Interviewer: What is the target?

Designer: A PASTA domain-containing protein from Mycolicibacterium, possibly just one domain of it. The binder is a nanobody. Every structure and binding effect here is a model's prediction, untested by experiment.

Interviewer: The target sequence is MKKLLVAAMTVGMAVASSSTAAAEPSWTMPNLVGMDLQGAQDAIQSLTRGAVWFSGSTDLTGKGRAQIIDRNWQVCTSTPAAGATITTSTAVRFGVVRDTEKCP

The starting nanobody is QVQLVESGGGLVQAGGSLRLSCAASGRTFYIYKMGWFRQAPGKEREFVAAILWSSGTTYYADSVKGRFTISRDNAKNTVYLQMNSLKPEDTAVYYCAAARKVPYGGDSEYKLYWGQGTQVTVSS

In silico complex, binder last:
């Protein structure tokens, strides 16, 4: 149980049909471009009431700089893009640069 | 590696209470959030409650809001689930879960960890 979960599974989700066939909760991805990364992460948690377990991020400059303090980074892109439907199985990621840099 | 060790499950009468605990050990730096999921027989695993580790902000599934309370002890890397006013439909295996941030190679990825599960049975 040490693998990054980005591709492996949704939390608690299985292909087996539920006895209730209950609709999976879904949300509309907001436009978070221009926010700092901490604010974008918090917005996903608030929107989904914690059901989307995490959202990842990537330094778009190619400089290999990990995002340790999220508020020092700004969001340039999101996957999925604003307007898309997200569920608990959706891998949400932000493309970021430092708050002092320009989005490419 | 993070290990999650759960305790506190058992059999209880409807209307009763139980308190679950889950302690994280190992590589616990950068824990982003911890929480609880449950799986009843024949059902999908479902979200119950979560707590964001740094802020203490909590979230609950609608089915448990007002009855369950998640809390934490940061010094012990431990999360608790106080379950009050238990109902037979709360019967399930309860799993502790943790997300740990893994800053690597220009990314912040997250790893998901699960406990072994603890049975909660609510009799009428």
């Amino acid at each position: 149980m040490k693998k990054l979960l980005v591709a492996a599974m949704t939390v608690g989700m299985a292909v087996a049909s539920s006895s209730t066939a209950a609709a999976e909760p879904s949300w509309t991805m907001p436009n978070l471009v221009g926010m700092d990364l901490q604010g974008a992460q918090d917005a996903i948690q608030s929107l989904t009431r914690g059901a989307v377990w995490f959202s990842g991020s990537t330094d778009l400059t190619g400089k290999g700089r990990a995002q340790i303090i999220d508020r020092n980074w700004q969001v340039c892109t999101s996957t999925p893009a604003a307007g898309a439907t997200i569920t608990t199985s959706t891998a949400v990621r932000f493309g970021v640069v430092r708050d002092t840099e320009k989005c490419p | 590696q993070v290990q999650l060790v759960e305790s506190g499950g058992g059999l209880v009468q409807a209307g009763g209470s139980l308190r679950l605990s889950c302690a994280a050990s190992g590589r616990t730096f950068y824990i982003y959030k911890m929480g609880w999921f449950r799986q009843a027989p024949g059902k999908e695993r479902e979200f119950v409650a979560a707590i964001l580790w740094s802020s203490g902000t909590t979230y609950y599934a609608d089915s448990v809001k007002g009855r369950f309370t998640i809390s934490r002890d940061n010094a012990k890397n431990t999360v608790y689930l106080q379950m009050n006013s238990l109902k037979p439909e709360d019967t399930a295996v309860y799993y502790c879960a943790a997300a740990r941030k893994v800053p690597y190679g220009g990314d912040s990825e997250y790893k998901l960890y699960w406990g072994q599960g603890t049975q909660v049975t609510v009799s009428s």

Numbering runs sequentially along each chain, without an antibody scheme. Where is the site?

Designer: It spans the target's helix around Q41 and Q45, a loop carrying W53 and F54, strand residues S55 to D59 and R93, and a loop running through I68. Binder framework and CDR residues surround target W53, while CDR3 lies along the strand. Each trial is compared with the template, the best design so far.

Interviewer: What does Y to H at binder position 113 do?

Designer: Y113, in CDR3, has no lasting target contact. Predicted binding is essentially unchanged, so the template stays. Histidine makes no steady contact either, which probably explains the indifference.

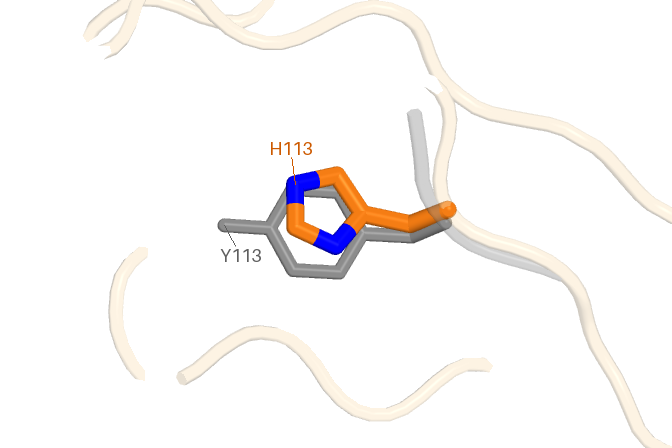
Y to H at 113, superimposed, with no target residue near enough to draw; close-ups show old side chains gray, new ones orange and target residues blue. Here and below, any dashes link polar atoms that lie close in one sampled model; a bond that most other predictions lack is treated as absent in the text.

Interviewer: How about A to P at 98, K to F at 111 and L to F at 112?

Designer: In CDR3, A98 grazes target W53, K111 has no steady partner, and L112 rests against W53. The variant ranks far lower, and the model cannot place it reliably. Proline may distort the loop's base, or phenylalanine may crowd W53, but the mutations cannot be separated.

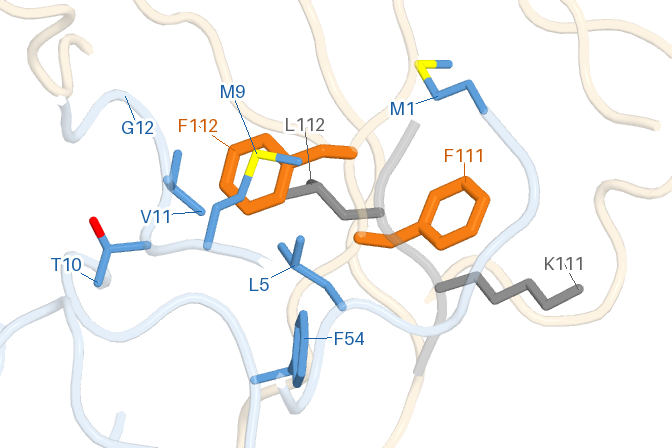
K to F at 111 and L to F at 112, overlaid on the template's pose, with target residues including M9, T10 and F54.

Interviewer: And Y to P at position 110?

Designer: This CDR3 tyrosine hydrogen-bonds to target Q41 and lies against F54, S55 and G56. The predicted effect is negative. Proline still touches F54 and S55, but the pose shifts, and CDR3 loses contacts with target I68 and D59. Lacking both an aromatic ring and a backbone NH, proline probably fits poorly beside this strand.

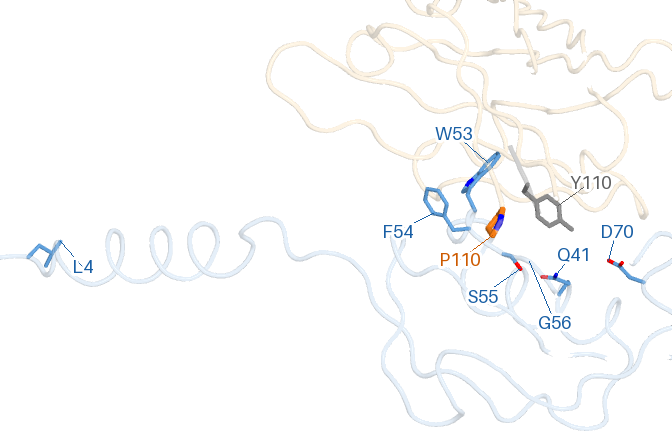
Y to P at 110, with target Q41, F54, S55 and G56.

Interviewer: What about G to N at position 105?

Designer: G105, in CDR3, only brushes target G64. The mutation is expected to reduce affinity sharply. Asparagine brushes G64 too, but binder K101 and S108 lose hydrogen bonds to target I68 and Q67, respectively. The loop may need a backbone shape that glycine adopts more easily.

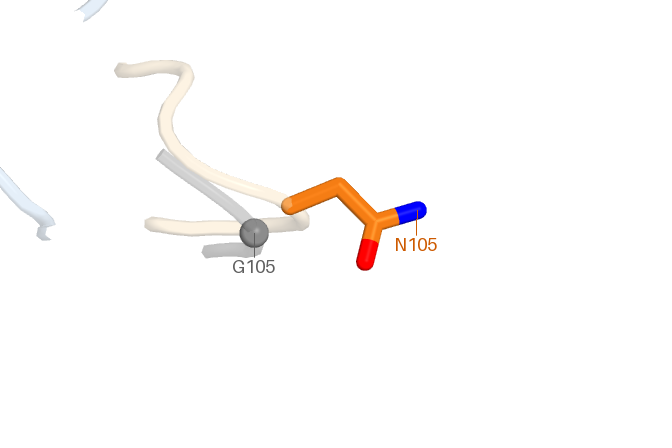
G to N at 105, with no target residue near enough to draw.

Interviewer: Suppose we take A to K at 50 with Y to T at 59?

Designer: Both are in CDR2. A50 sits against target W53, and Y59 covers Q45, S46, R49 and G50. The pair is far inferior by the score, with no dependable pose. Lysine could push a long, charged chain against W53, while threonine offers much less surface than tyrosine. Either could be responsible.

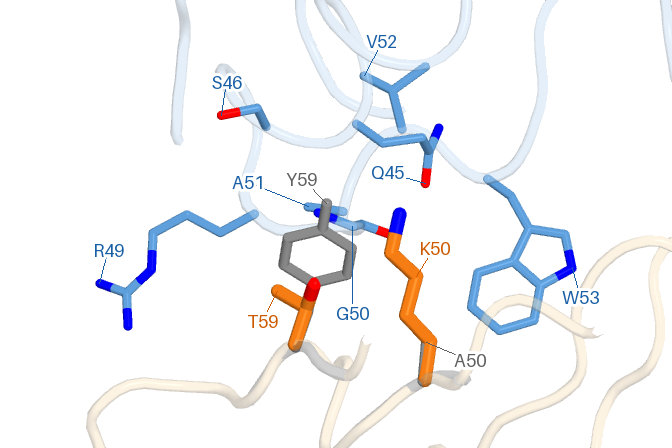
A to K at 50 and Y to T at 59, overlaid on the template's pose, with target Q45, S46, R49, G50 and W53.

Interviewer: What happens with L to R at 52 and S to T at 108?

Designer: L52, in CDR2, leans on target Q45. S108, in CDR3, pairs with the backbone of target S57 and hydrogen-bonds to Q67. Predicted binding is much weaker, and the placement becomes uncertain. Arginine's charge or threonine's extra methyl may be hard to accommodate, though neither is tried alone.

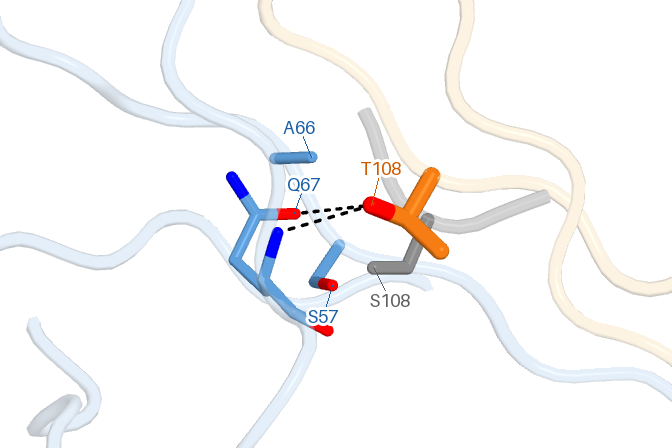
S to T at 108, with target S57, A66 and Q67.

Interviewer: And G to F at 35, G to S at 105 and G to I at 106?

Designer: G35, in CDR1, grazes target W53, and G105 grazes G64. G106 makes backbone hydrogen bonds with target D59 and Q67. This combination ranks far lower and yields no trustworthy complex. Replacing three glycines plausibly causes crowding or loop strain, without showing which matters most.

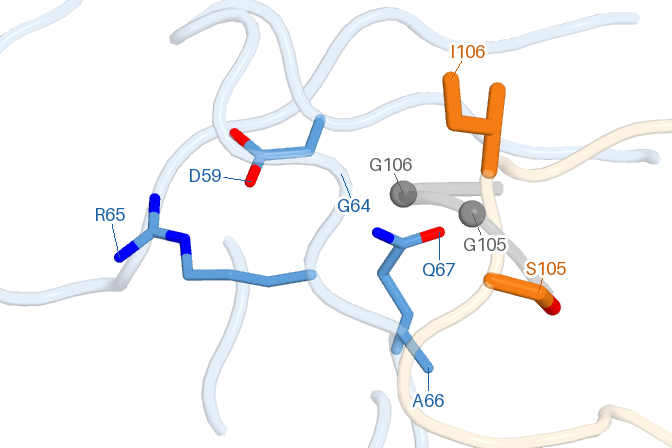
G to S at 105 and G to I at 106, with target D59 and G64 through Q67.

Interviewer: What does Y to F at position 110 give?

Designer: It removes the hydroxyl from the tyrosine that bonds to target Q41 and rests along F54 to G56. The variant is superior by the score and becomes the template. F110 lies against Q41 and S55 and forms a backbone hydrogen bond with S55. Binder Y32 and Y59 also gain contacts with the target helix. The hydroxyl seems dispensable, and losing it may let the ring and backbone settle more closely.

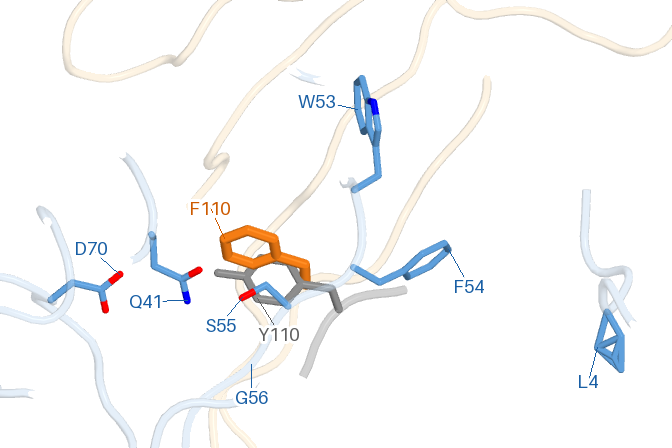
Y to F at 110, with target Q41, F54, S55 and G56.

Interviewer: How do Y to N at 30 and P to F at 103 fare?

Designer: Y30, in CDR1, and P103, in CDR3, both touch target I68. Together the mutations are expected to enhance affinity, and both carry forward. N30 has no steady contact, while F103 spreads over target A66, Q67 and I68. Binder S108 gains a bond to Q67, though some polar contacts go, including binder D107's salt bridge to R93. The broad ring plausibly suits this loop, but the credit belongs to the pair.

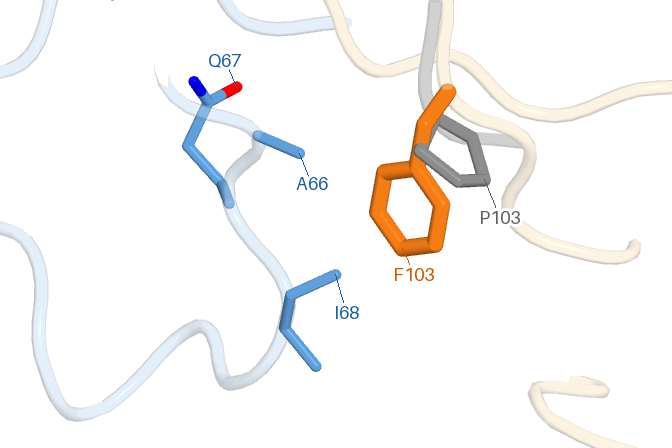
P to F at 103, with target A66, Q67 and I68.

Interviewer: What about E to S at position 109?

Designer: E109, in CDR3, forms a salt bridge with target R93. The predicted effect is neutral, and the template stands. Serine only skims S55, G56 and R93, but binder D107 regains its bridge to R93, perhaps compensating.

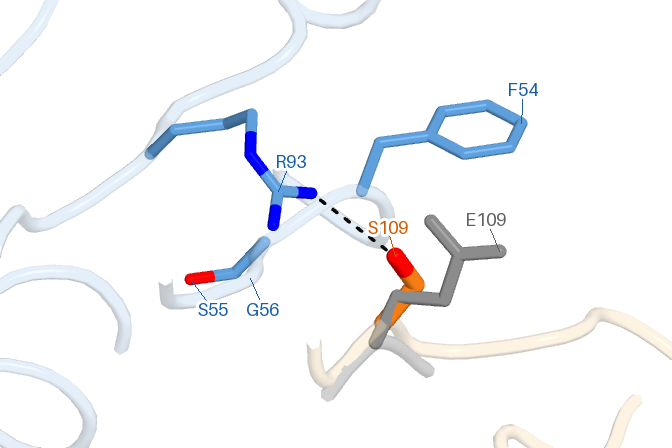
E to S at 109, with target F54, S55, G56 and R93.

Interviewer: And E to W at that position?

Designer: This also gives up the glutamate's bridge to R93. It ranks higher, so W109 joins the template. Tryptophan merely skims the same three residues, while binder F47 gains contact with target A51. The bridge appears unnecessary, but the contacts don't explain tryptophan's advantage.

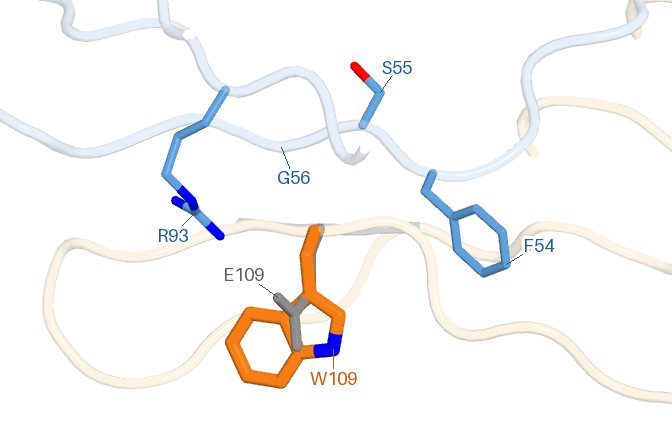
E to W at 109, with target F54, S55, G56 and R93.

Interviewer: What comes of F to D at 29, F to W at 103 and L to I at 112?

Designer: F29, in CDR1, has no steady contact. F103 covers target A66 to I68, and L112 now touches W53 and F54. Predicted binding is stronger, and all three enter the template. D29 stays unengaged, W103 rests on A66 and I68, and I112 keeps leucine's partners. Binder G105 gains a backbone bond with A66, and S108 adds contacts with Q67. CDR3 may be better seated, though no single mutation can claim that.

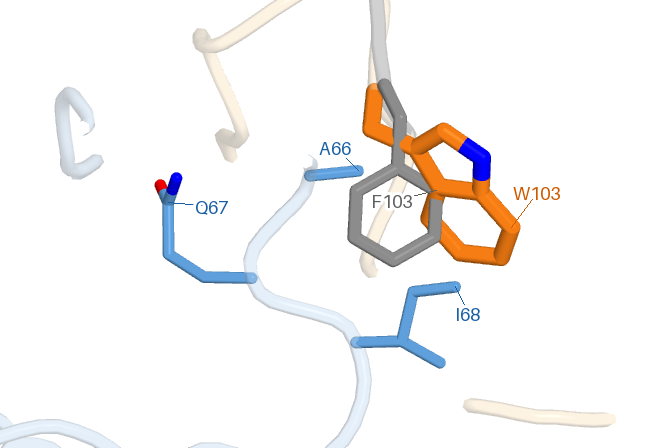
F to W at 103, with target A66, Q67 and I68.

Interviewer: How about Y to E at 32 with W to I at 109?

Designer: Y32, in CDR1, hydrogen-bonds to the backbones of target Q41 and D42 and to D42's side chain, and lies against Q45. W109 skims S55, G56 and R93. The predicted effect is strongly negative. I109 skims the same residues, but E32 holds no steady contact, making position 32 the likelier cause.

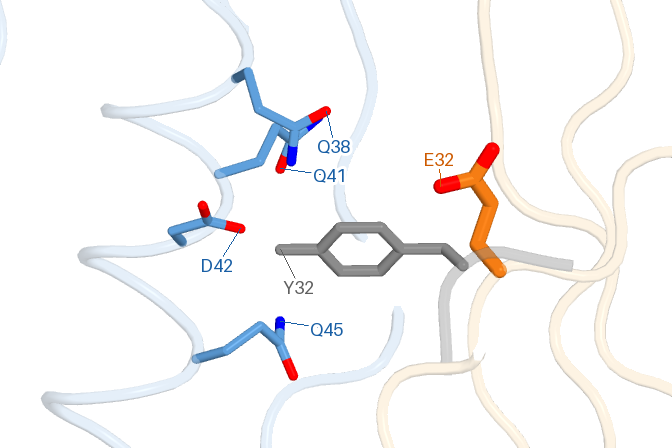
Y to E at 32, with target Q38, Q41, D42 and Q45.

Interviewer: And Y to E at position 32 alone?

Designer: That isolates the tyrosine touching Q41, D42 and Q45. It is far inferior by the score, so this mutation suffices for a large loss. Glutamate fails to engage, and binder K33 and L52 lose their packing against Q45. The missing ring probably matters, and repulsion from target D42 may add to it.

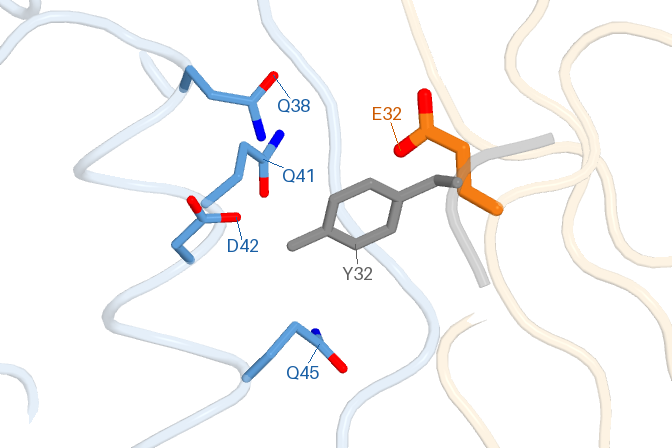
Y to E at 32 as a single mutation, with target Q38, Q41, D42 and Q45.

Interviewer: What does W to R at position 103 do?

Designer: W103 rests on target A66 and I68. The variant ranks lower. Arginine keeps A66 but loses I68, and binder G105 and S108 lose bonds to that loop's backbone. A flexible, charged chain likely covers this nonpolar patch less well than a ring.

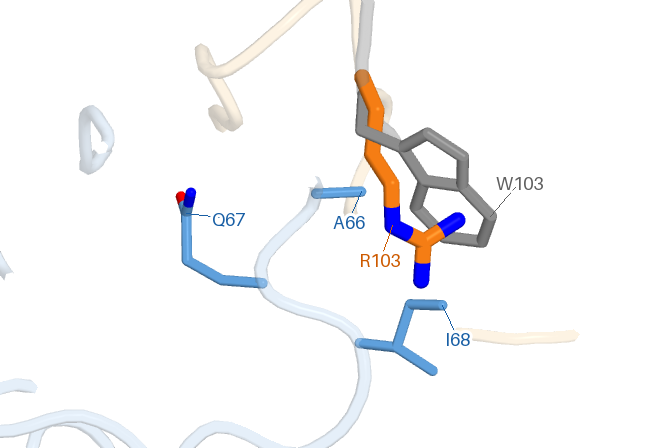
W to R at 103, with target A66, Q67 and I68.

Interviewer: And Y to T at 32 with Y to N at 59?

Designer: Y32 engages target Q41, D42 and Q45, while Y59 covers Q45, S46, R49 and G50. Predicted binding is far weaker. T32 has no lasting contact, and N59 retains only R49. Both replacements seem too small to span the tyrosines' surfaces, though their shares of the loss are unknown.

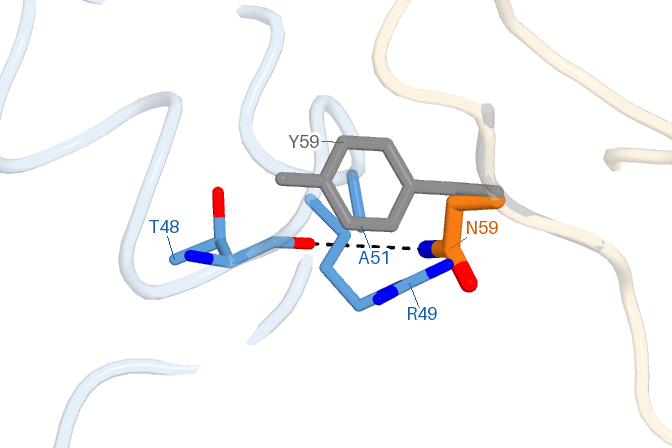
Y to N at 59, with the earlier binder overlaid on the new pose beside target T48, R49 and A51.

Interviewer: What about D to F at 29, A to P at 99 and W to F at 103?

Designer: D29 has no steady partner. In CDR3, A99 touches target W53, and W103 touches A66 and I68. The set is expected to reduce affinity greatly, and no reliable pose emerges. Both phenylalanines appear in earlier templates, so suspicion falls on proline distorting the backbone beside W53, though it isn't isolated.

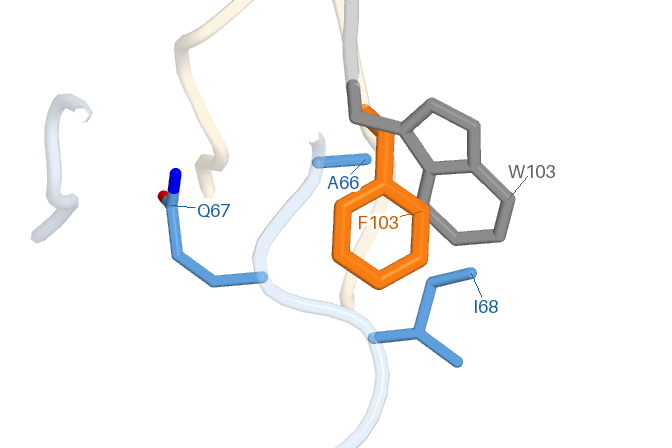
W to F at 103, with target A66, Q67 and I68.

Interviewer: Which design is best overall?

Designer: The template carrying D29, N30, W103, W109, F110 and I112. It ranks far higher than the start, and its interface is predicted with confidence.

Its sequence is QVQLVESGGGLVQAGGSLRLSCAASGRTDNIYKMGWFRQAPGKEREFVAAILWSSGTTYYADSVKGRFTISRDNAKNTVYLQMNSLKPEDTAVYYCAAARKVWYGGDSWFKIYWGQGTQVTVSS

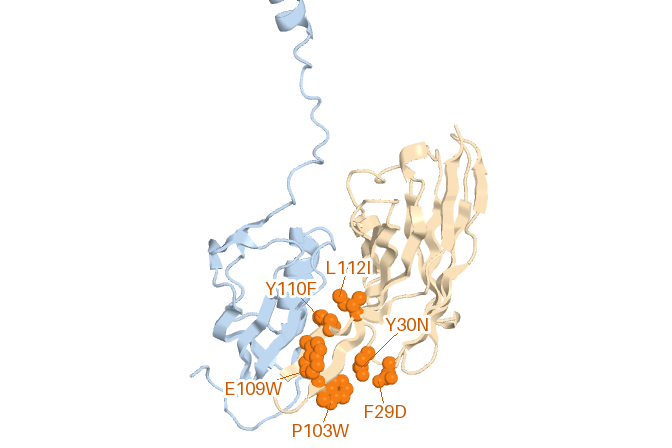
The final complex, with the target pale blue, the binder pale orange and side chains differing from the start as orange spheres.

Interviewer: So what does this target want from a binder?

Designer: The predictions favor enclosing target W53 with binder K33, F37, F47, the small A97 and A99, and an aliphatic residue at 112. They favor tyrosines at binder positions 32 and 59 along the helix, phenylalanine at 110 against Q41 and S55, and an aromatic at 103 over A66 and I68. Binder G105, G106 and S108 supply backbone hydrogen bonds, while D62, K101 and D107 pair with target R49, D70 and R93, respectively. Tryptophan is favored at 109, for unclear reasons.

They disfavor glutamate at 32, arginine at 103, asparagine at 105 and proline at 110. Less certainly, since those mutations come in groups, they argue against shrinking Y59, crowding target W53, or putting proline at the base of CDR3.